# Designing a minibinder against an Actinomycetes nitroreductase

The target is a nitroreductase from Actinomycetes.

Target sequence: MDPDHSPGEATRAALTRSQLIDLTTTGRRTGRRRRIEIFLHHDNGQLFITGMPRADRTRDWIHNIEADPHVVVHLKQSVVVDVPATARVVTDPDERRPFIEAAARRWRRTDVPEMLRYSPLIVLTVDDSSDH

Starting binder: MPPEIRNLFRYPSAARLERRLRAAVARRRAARSEEDEREVNYGLEILEQVYEAYLAYQPEAVAGLRPLYDALFR

Backbone model:
Amino acid sequence: MDPDHSPGEATRAALTRSQLIDLTTTGRRTGRRRRIEIFLHHDNGQLFITGMPRADRTRDWIHNIEADPHVVVHLKQSVVVDVPATARVVTDPDERRPFIEAAARRWRRTDVPEMLRYSPLIVLTVDDSSDH
Amino acid sequence: MPPEIRNLFRYPSAARLERRLRAAVARRRAARSEEDEREVNYGLEILEQVYEAYLAYQPEAVAGLRPLYDALFR
């Protein structure tokens, strides 16, 4: 048995990469699960999702997370695994800045002031497993 | 480009993104109610984010999709 190649290690390694995922949230109006495909960012050990800086856009996926922060991250690239997580909507400008700037740099965007003001931001924390 | 970045879009492909964009155009044209419009707008923010990710990492894969993107997001 190679402890460096355990299933838990493959999942942890995958969680250090930005990638397309599916994300399951709970619809605040219906209570039903909603599964979407979205890009997950990783930077400096932290997992986050942001979006385009549109001031007038309704953000029902953010409202769903505000109502029920428990989500499932569905990894589907190098590994296929469902990862329970807790999402936190980040509104404090000082906390937002490093996340937004990392995303803007990686995507070579020039509209950073708009992103700082208007882009949605959630930070994901992987839930601890109680079953080893 | 680091190998881990090249693998970020292995599943699904840009062809799946094209199908999603075309379906979003169709759903917007068919929308009749406030609930329809809310569902369309929910999908548009998500699609816009995914399109921009492809543009950042695989721009050649989405080069032909710009007219669909512009129809949805201007």
């Amino acid at each position: 048995m190679d402890p460096d190649h355990s299933p838990g290690e493959a999942t942890r390694a995958a969680l250090t990469r930005s990638q397309l995922i599916d994300l399951t949230t709970t619809g605040r109006r219906t209570g039903r699960r909603r599964r979407i495909e979205i890009f997950l960012h990783h930077d400096n050990g932290q997992l986050f999702i942001t979006g385009m800086p549109r001031a007038d856009r309704t953000r029902d996926w953010i409202h769903n997370i505000e109502a029920d922060p428990h989500v499932v991250v569905h990894l589907k690239q190098s590994v296929v695994v469902d990862v329970p997580a807790t999402a936190r909507v980040v509104t404090d400008p000082d906390e937002r800045r490093p996340f937004i700037e990392a995303a803007a740099r990686r995507w070579r965007r020039t509209d950073v002031p708009e992103m700082l003001r208007y882009s949605p931001l959630i930070v994901l924390t992987v839930d601890d497993s109680s079953d080893h | 480009m680091p190998p881990e970045i090249r693998n970020l879009f292995r599943y699904p492909s840009a062809a799946r993104l094209e199908r999603r964009l075309r379906a979003a155009v169709a759903r917007r044209r068919a929308a009749r109610s406030e609930e329809d419009e809310r569902e369309v707008n929910y999908g548009l923010e998500i699609l816009e984010q995914v399109y921009e990710a492809y543009l950042a990492y695989q721009p050649e894969a989405v080069a032909g999709l710009r007219p669909l993107y512009d129809a949805l997001f201007r």

All structures and effects on binding here are computed rather than measured, so they may be mistaken.

Mutant 1. My guess is that Phe9Thr with Tyr57Phe weakens predicted binding relative to the starting design. In the binder's first helix, Phe9 rests against the target's Leu20 and Phe39, which the smaller threonine does not hold. In its third helix, residue 57 loses its hydroxyl and its hydrogen bond to target Trp107. Either loss could be responsible.

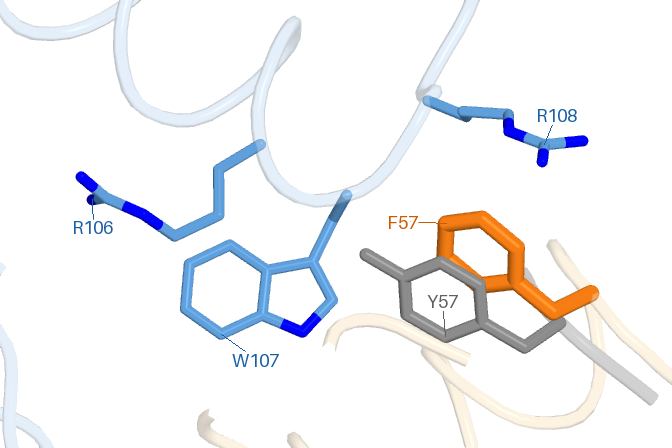
Tyr57Phe near target Arg106, Trp107 and Arg108, with the old side chain gray, the new one orange and target residues blue. Here and below, any dashes link polar atoms that lie close in one sampled model; a bond that most other predictions lack is treated as absent in the text.

Mutant 2. Arg6Glu and Arg66Ala are evaluated together, and the predicted effect on binding is strongly favorable. Neither position, in the first and fourth helices, has a lasting target contact before or after. The binder shifts, however, bringing its Glu4 against target Ser18, Phe39 and Arg106. Shedding positive charge plausibly suits this arginine-rich site. Both mutations are carried forward.

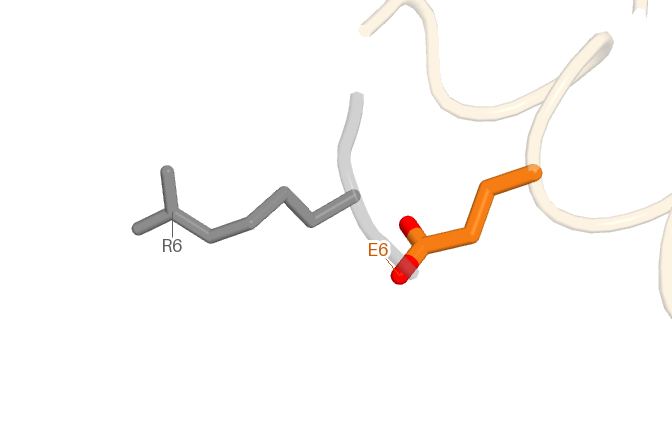
Arg6Glu, with no target residue near enough to draw.

Mutant 3. The Leu8Ala, Arg20Leu and Glu45Gln variant is predicted to bind far worse than the best design so far. Beforehand, binder Leu8 nestles against target Leu20, Phe39 and Trp107, while binder Arg20 and Glu45 form salt bridges with target Glu37 and Arg59, respectively. The mutant cannot be placed reliably, so damage to this packing and charge pairing is only an inference.

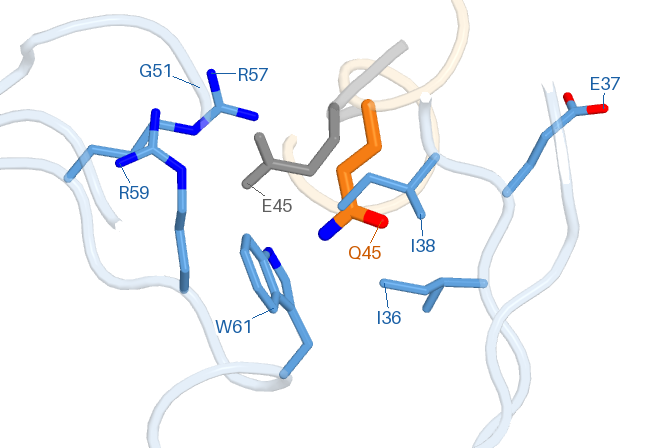
Glu45Gln, with target Ile38, Arg57, Arg59 and Trp61.

Mutant 4. Judged against the best design so far, the modelled hold of the Glu4Asp, Leu8Ala and Asn41Asp variant is looser. The binder moves, and its Ala8 meets target Gln77 instead of the hydrophobic patch that leucine covers. Binder Asp4 keeps the salt bridge to target Arg106, and Asp41 adds one to target Arg57, but these apparently cannot replace the lost packing.

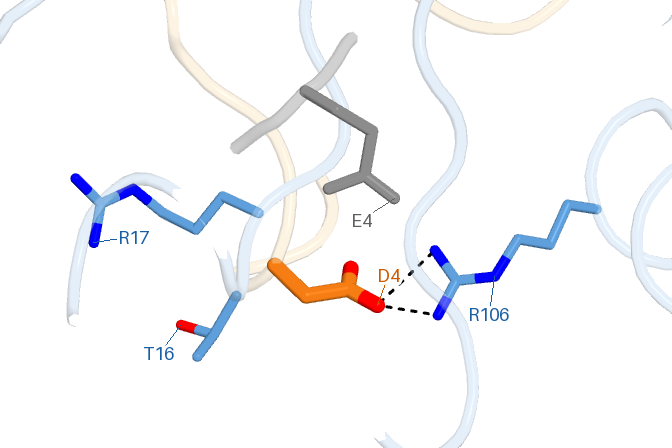
Glu4Asp beside target Thr16, Arg17 and Arg106.

Mutant 5. The form carrying Glu52Gln and Ala53Val is expected to perform worse than the best design so far. Both third-helix positions keep their packing partners, target Met52 and Trp107 respectively, but neutral glutamine gives up a salt bridge to target Arg54. Losing an acid among the target's arginines is a possible cause.

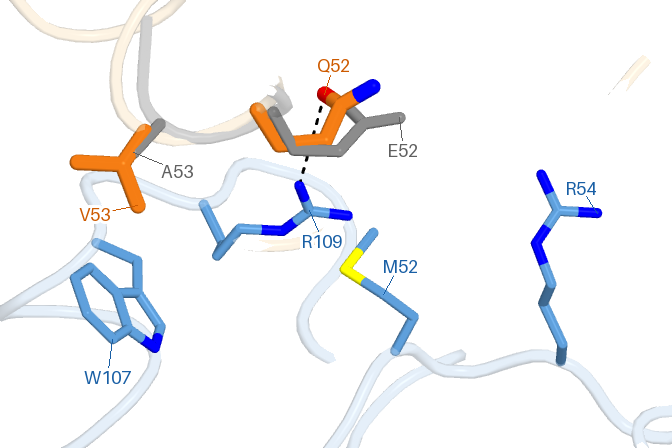
Glu52Gln and Ala53Val near target Met52, Arg54, Trp107 and Arg109.

Mutant 6. For Glu34Pro with Ala53Val, predicted affinity stays about level. Proline removes a salt bridge from the binder's third helix to target Arg34, while valine leans on target Trp107 as alanine does. That valine is tolerated here points toward Glu52Gln as the trouble in mutant 5. Neither mutation is kept.

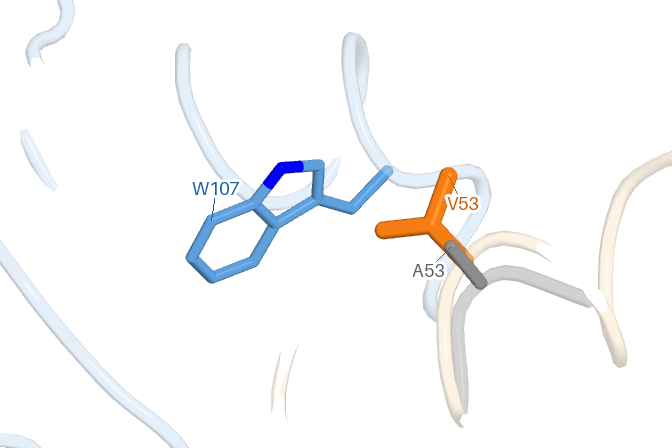
Ala53Val beside target Trp107.

Mutant 7. My prediction is that Ile5Glu with Glu34Asp greatly weakens binding. Binder Ile5 lies against target Arg106 and Trp107, whereas glutamate finds no stable partner, and the binder changes position. Binder Asp34 loses the bridge to target Arg34, but mutant 6 tolerates that loss, so replacing a hydrophobic side chain with a charged one at position 5 is the likelier cause.

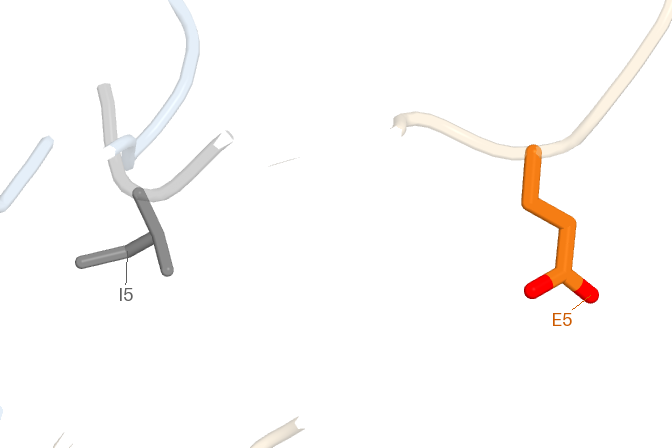
Ile5Glu, with no target residue within drawing distance.

Mutant 8. Ile5Arg, Glu34Met and Tyr57Glu are assessed together, and the computed verdict is unfavorable. Binder positions 5 and 34 again lose their partners. Binder Glu57 gains a salt bridge to target Arg108 but lacks tyrosine's contacts with target Trp107 and the Arg106 backbone. Neither charge seems to suit position 5, although neither is tested alone.

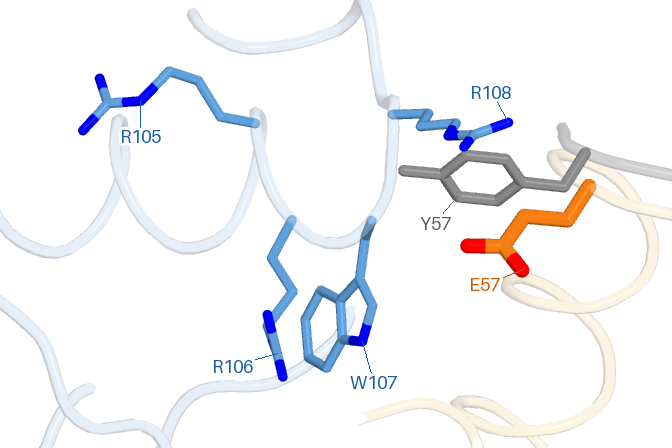
Tyr57Glu alongside target Arg105, Arg106, Trp107 and Arg108.

Mutant 9. The Pro2Glu, Tyr42Ala and Glu45Tyr variant is predicted to bind the target far worse. Binder Pro2 only grazes the target, so suspicion falls on the third helix. There, Tyr42 spreads across target Asp22 and residues 35 to 37, while alanine reaches only target Ile36. Binder Tyr45 still touches target Trp61, but loses glutamate's hydrogen bond to it and the salt bridge to target Arg59.

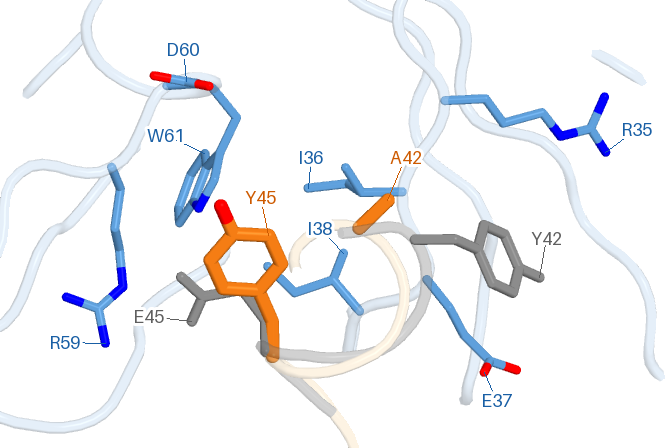
Glu45Tyr and Tyr42Ala near target Ile36, Glu37, Ile38, Arg59 and Trp61.

Mutant 10. Compared with the best design so far, the predicted grip of Glu4Asp with Glu52Trp is much looser. Binder Trp52 contacts target Met52, Trp107 and Arg109 but cannot form a salt bridge, and the shorter Asp4 no longer lies against target Phe39. The binder shifts, and its Leu8 also leaves that ring. The added bulk may displace more than it contributes, though Glu4Asp could share the blame.

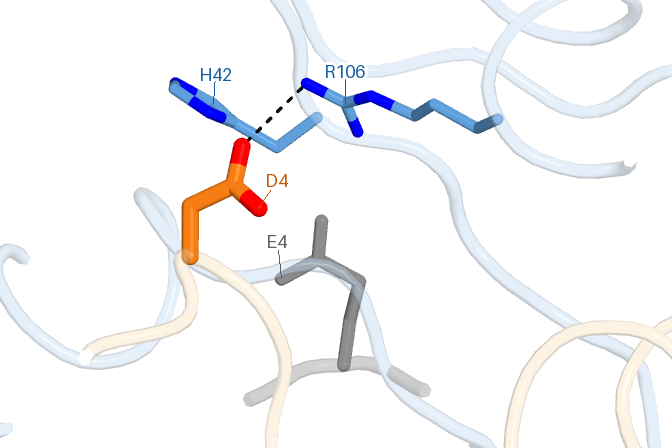
Glu4Asp with target His42 and Arg106.

Mutant 11. The Pro12Met, Asp36Glu and Ala63Arg form is expected to perform on a par with the best design so far. Met12, in the loop after the binder's first helix, just brushes target Leu20 and Glu37, where proline has no regular partner. The other two positions stay clear of the target, which fits the neutral result. None is kept.

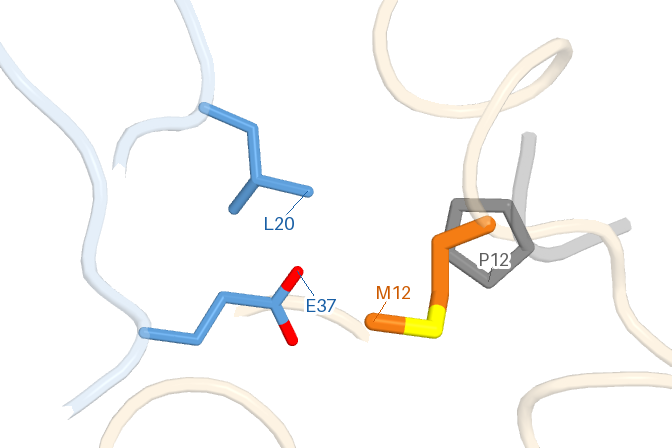
Pro12Met near target Leu20 and Glu37.

Mutant 12. For Glu34Phe with Glu48Arg, computed affinity is about unchanged. Binder residue 34 loses its bridge to target Arg34, and residue 48 its bridges to target Arg54 and Arg57. The new arginine sits near the like charge of target Arg59, yet it keeps contact with target Met52 and hydrogen-bonds to the backbone of target Pro53, which may compensate. The pair is not adopted.

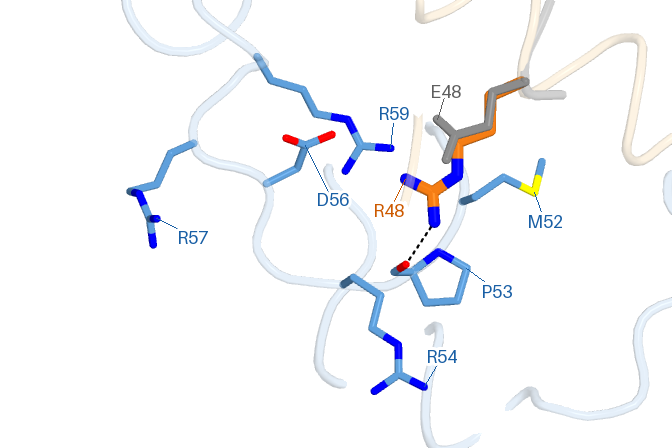
Glu48Arg among target Met52, Pro53, Arg54, Arg57 and Arg59.

Mutant 13. I expect that Ile46Gly, Ala56Arg and Ala61Ser together weaken binding. Binder Ile46 covers target Leu20, Glu37, Ile38 and Phe39, whereas glycine offers only a backbone hydrogen bond and tends to destabilize helices. Binder Arg56 brings positive charge close to target Arg109. Either could hurt, while position 61 sits in a binder loop with no lasting target contact.

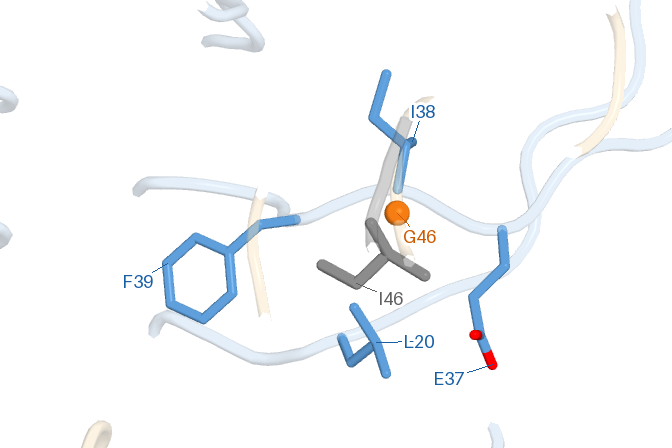
Ile46Gly facing target Leu20, Glu37, Ile38 and Phe39.

Mutant 14. Leu8Ile and Asn41Ala are evaluated for binding, and the prediction is strongly unfavorable. Binder Ile8 retains target Leu20 and Phe39 but loses Trp107, and the binder shifts, stripping its Glu4 of packing. Since binder residue 41 hardly meets the target in either form, side-chain shape at position 8 probably matters, as isoleucine branches nearer the backbone than leucine.

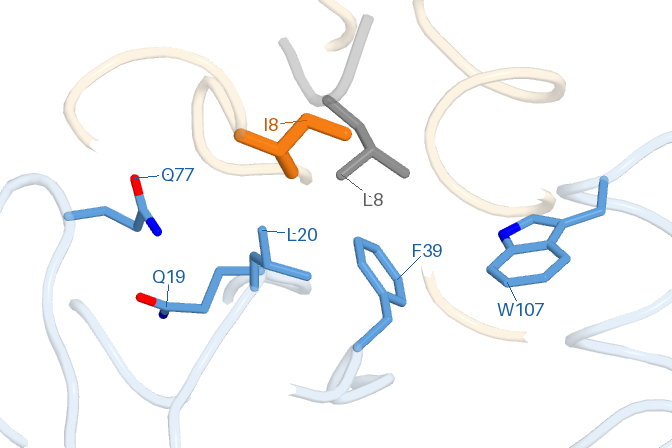
Leu8Ile near target Leu20, Phe39 and Trp107.

Mutant 15. The Ile5Met and Glu48Leu variant is modelled to bind far worse. Binder Met5 keeps isoleucine's partners, target Arg106 and Trp107. Binder Leu48 touches target Met52 and Arg57 but forms no salt bridges. Because arginine is tolerated at position 48, lost negative charge alone is a poor explanation; a nonpolar group among the target's charged side chains may be the problem.

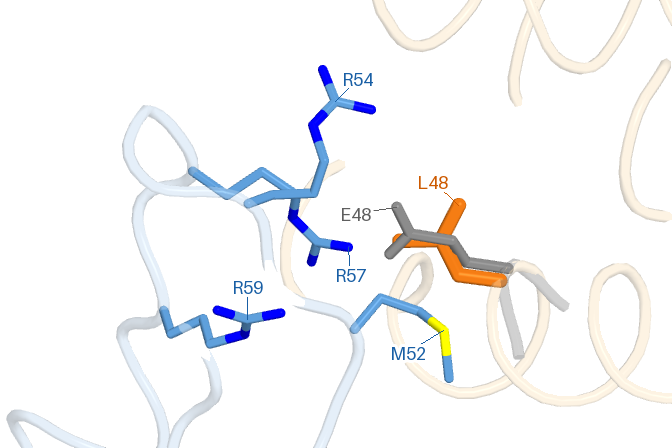
Glu48Leu among target Met52, Arg54, Arg57 and Arg59.

Mutant 16. The Ile5Met, Pro12Phe and Glu34Ser form is predicted to perform better than the best design so far. Binder Met5 preserves the contacts with target Arg106 and Trp107, and Ser34 drops the seemingly dispensable bridge to target Arg34. Binder Phe12 now rests on target Glu37, which also gains a salt bridge from binder Arg16. These additions may explain the gain, though no mutation is isolated. All three are carried forward, and methionine's presence here further implicates Glu48Leu in mutant 15.

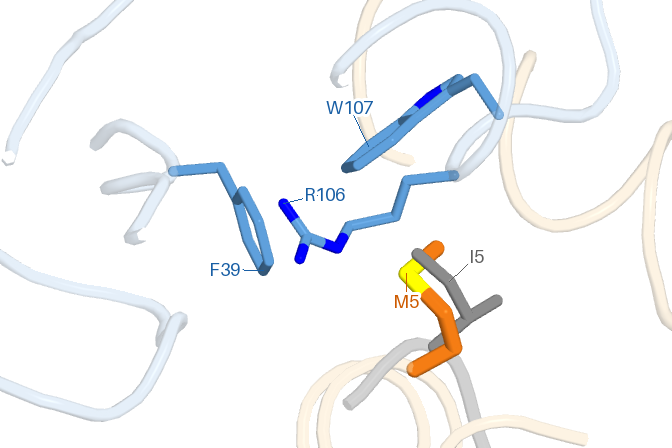
Ile5Met beside target Phe39, Arg106 and Trp107.

Mutant 17. For Met5Ile with Phe12Met, predicted affinity falls relative to the best design so far. Binder position 5 still meets target Arg106 and Trp107, but Met12 only skims target Leu20 and Glu37. This suggests that the broad aromatic ring is useful at position 12, without excluding a contribution from methionine at position 5.

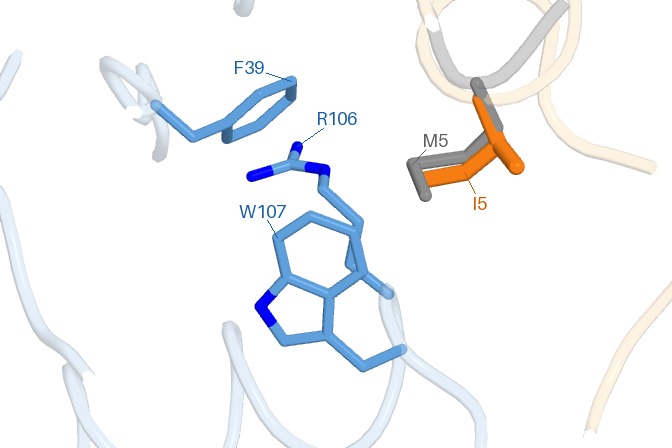
Met5Ile beside target Phe39, Arg106 and Trp107.

Mutant 18. My guess is that Tyr11Leu with Phe73Glu leaves predicted binding about unchanged. Binder Leu11 keeps target Gln77 and adds Leu20. In the binder's fourth helix, Glu73 replaces a backbone hydrogen bond to target Arg54 with a salt bridge. Binder Glu48 meanwhile loses its bridge to target Arg59, so gains and losses may cancel. Neither mutation is retained.

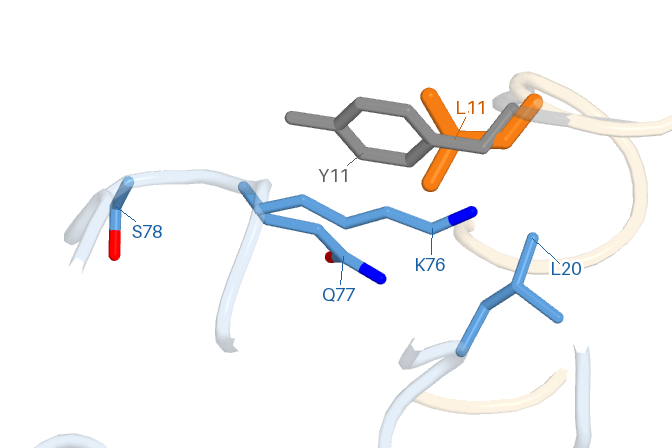
Tyr11Leu near target Leu20, Lys76, Gln77 and Ser78.

Mutant 19. Judged against the best design so far, the modelled hold of the Arg16Glu, Arg38Tyr and Tyr57Val variant is much looser. Reversing the charge at position 16, in the binder's second helix, breaks the bridge to target Glu37, and binder Val57 loses tyrosine's hydrogen bond and packing with target Arg106. Binder Tyr38 trades a like-charge encounter with target Arg29 for contact with target Arg34, but any benefit appears outweighed.

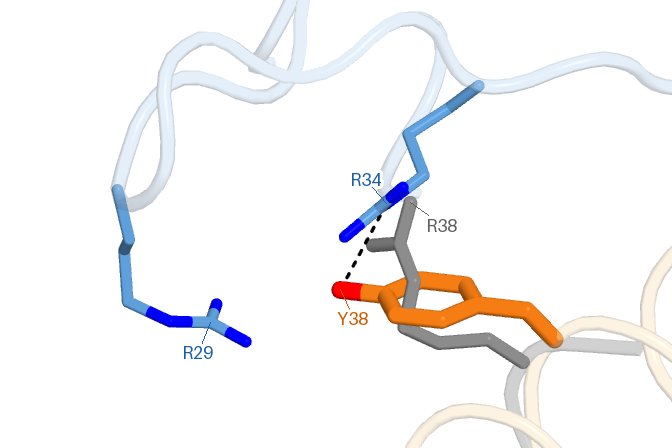
Arg38Tyr near target Arg29 and Arg34.

The best design overall is mutant 16, carrying Ile5Met, Arg6Glu, Pro12Phe, Glu34Ser and Arg66Ala. It is predicted to bind far better than the starting design, and its interface is modelled with confidence.

Final binder: MPPEMENLFRYFSAARLERRLRAAVARRRAARSSEDEREVNYGLEILEQVYEAYLAYQPEAVAGLAPLYDALFR

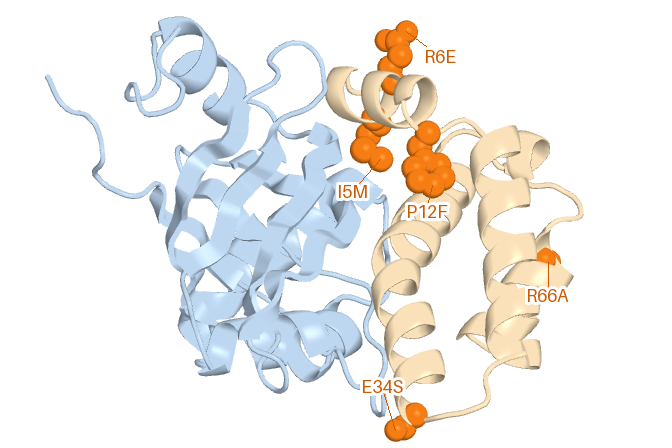
The final complex, with the target pale blue, the binder pale orange and side chains that differ from the start as orange spheres.

Because every mutant combines mutations, the lessons for single positions are inferences. The predictions favor a first helix that covers the target's Leu20, Phe39 and Trp107, using leucine at binder position 8 and methionine or isoleucine at 5, with glutamate at 4 reaching target Arg106. Around target Glu37, they favor phenylalanine at binder position 12 and arginines at 16 and 20.

Along the binder's third helix, the favored pattern is tyrosine at 42 and 57, hydrophobic isoleucine at 46, and glutamates at 45, 48 and 52 facing the target's arginines, although 48 also tolerates arginine. Binder Gln49 hydrogen-bonds to the target's backbone but is never varied, and position 34 appears permissive. Removing binder arginines 6 and 66 together is favored even without direct contacts. The predictions argue against charge at binder position 5, a smaller or differently branched residue at 8, leucine at 48, and cutting back the side chains at 42, 46 or 57.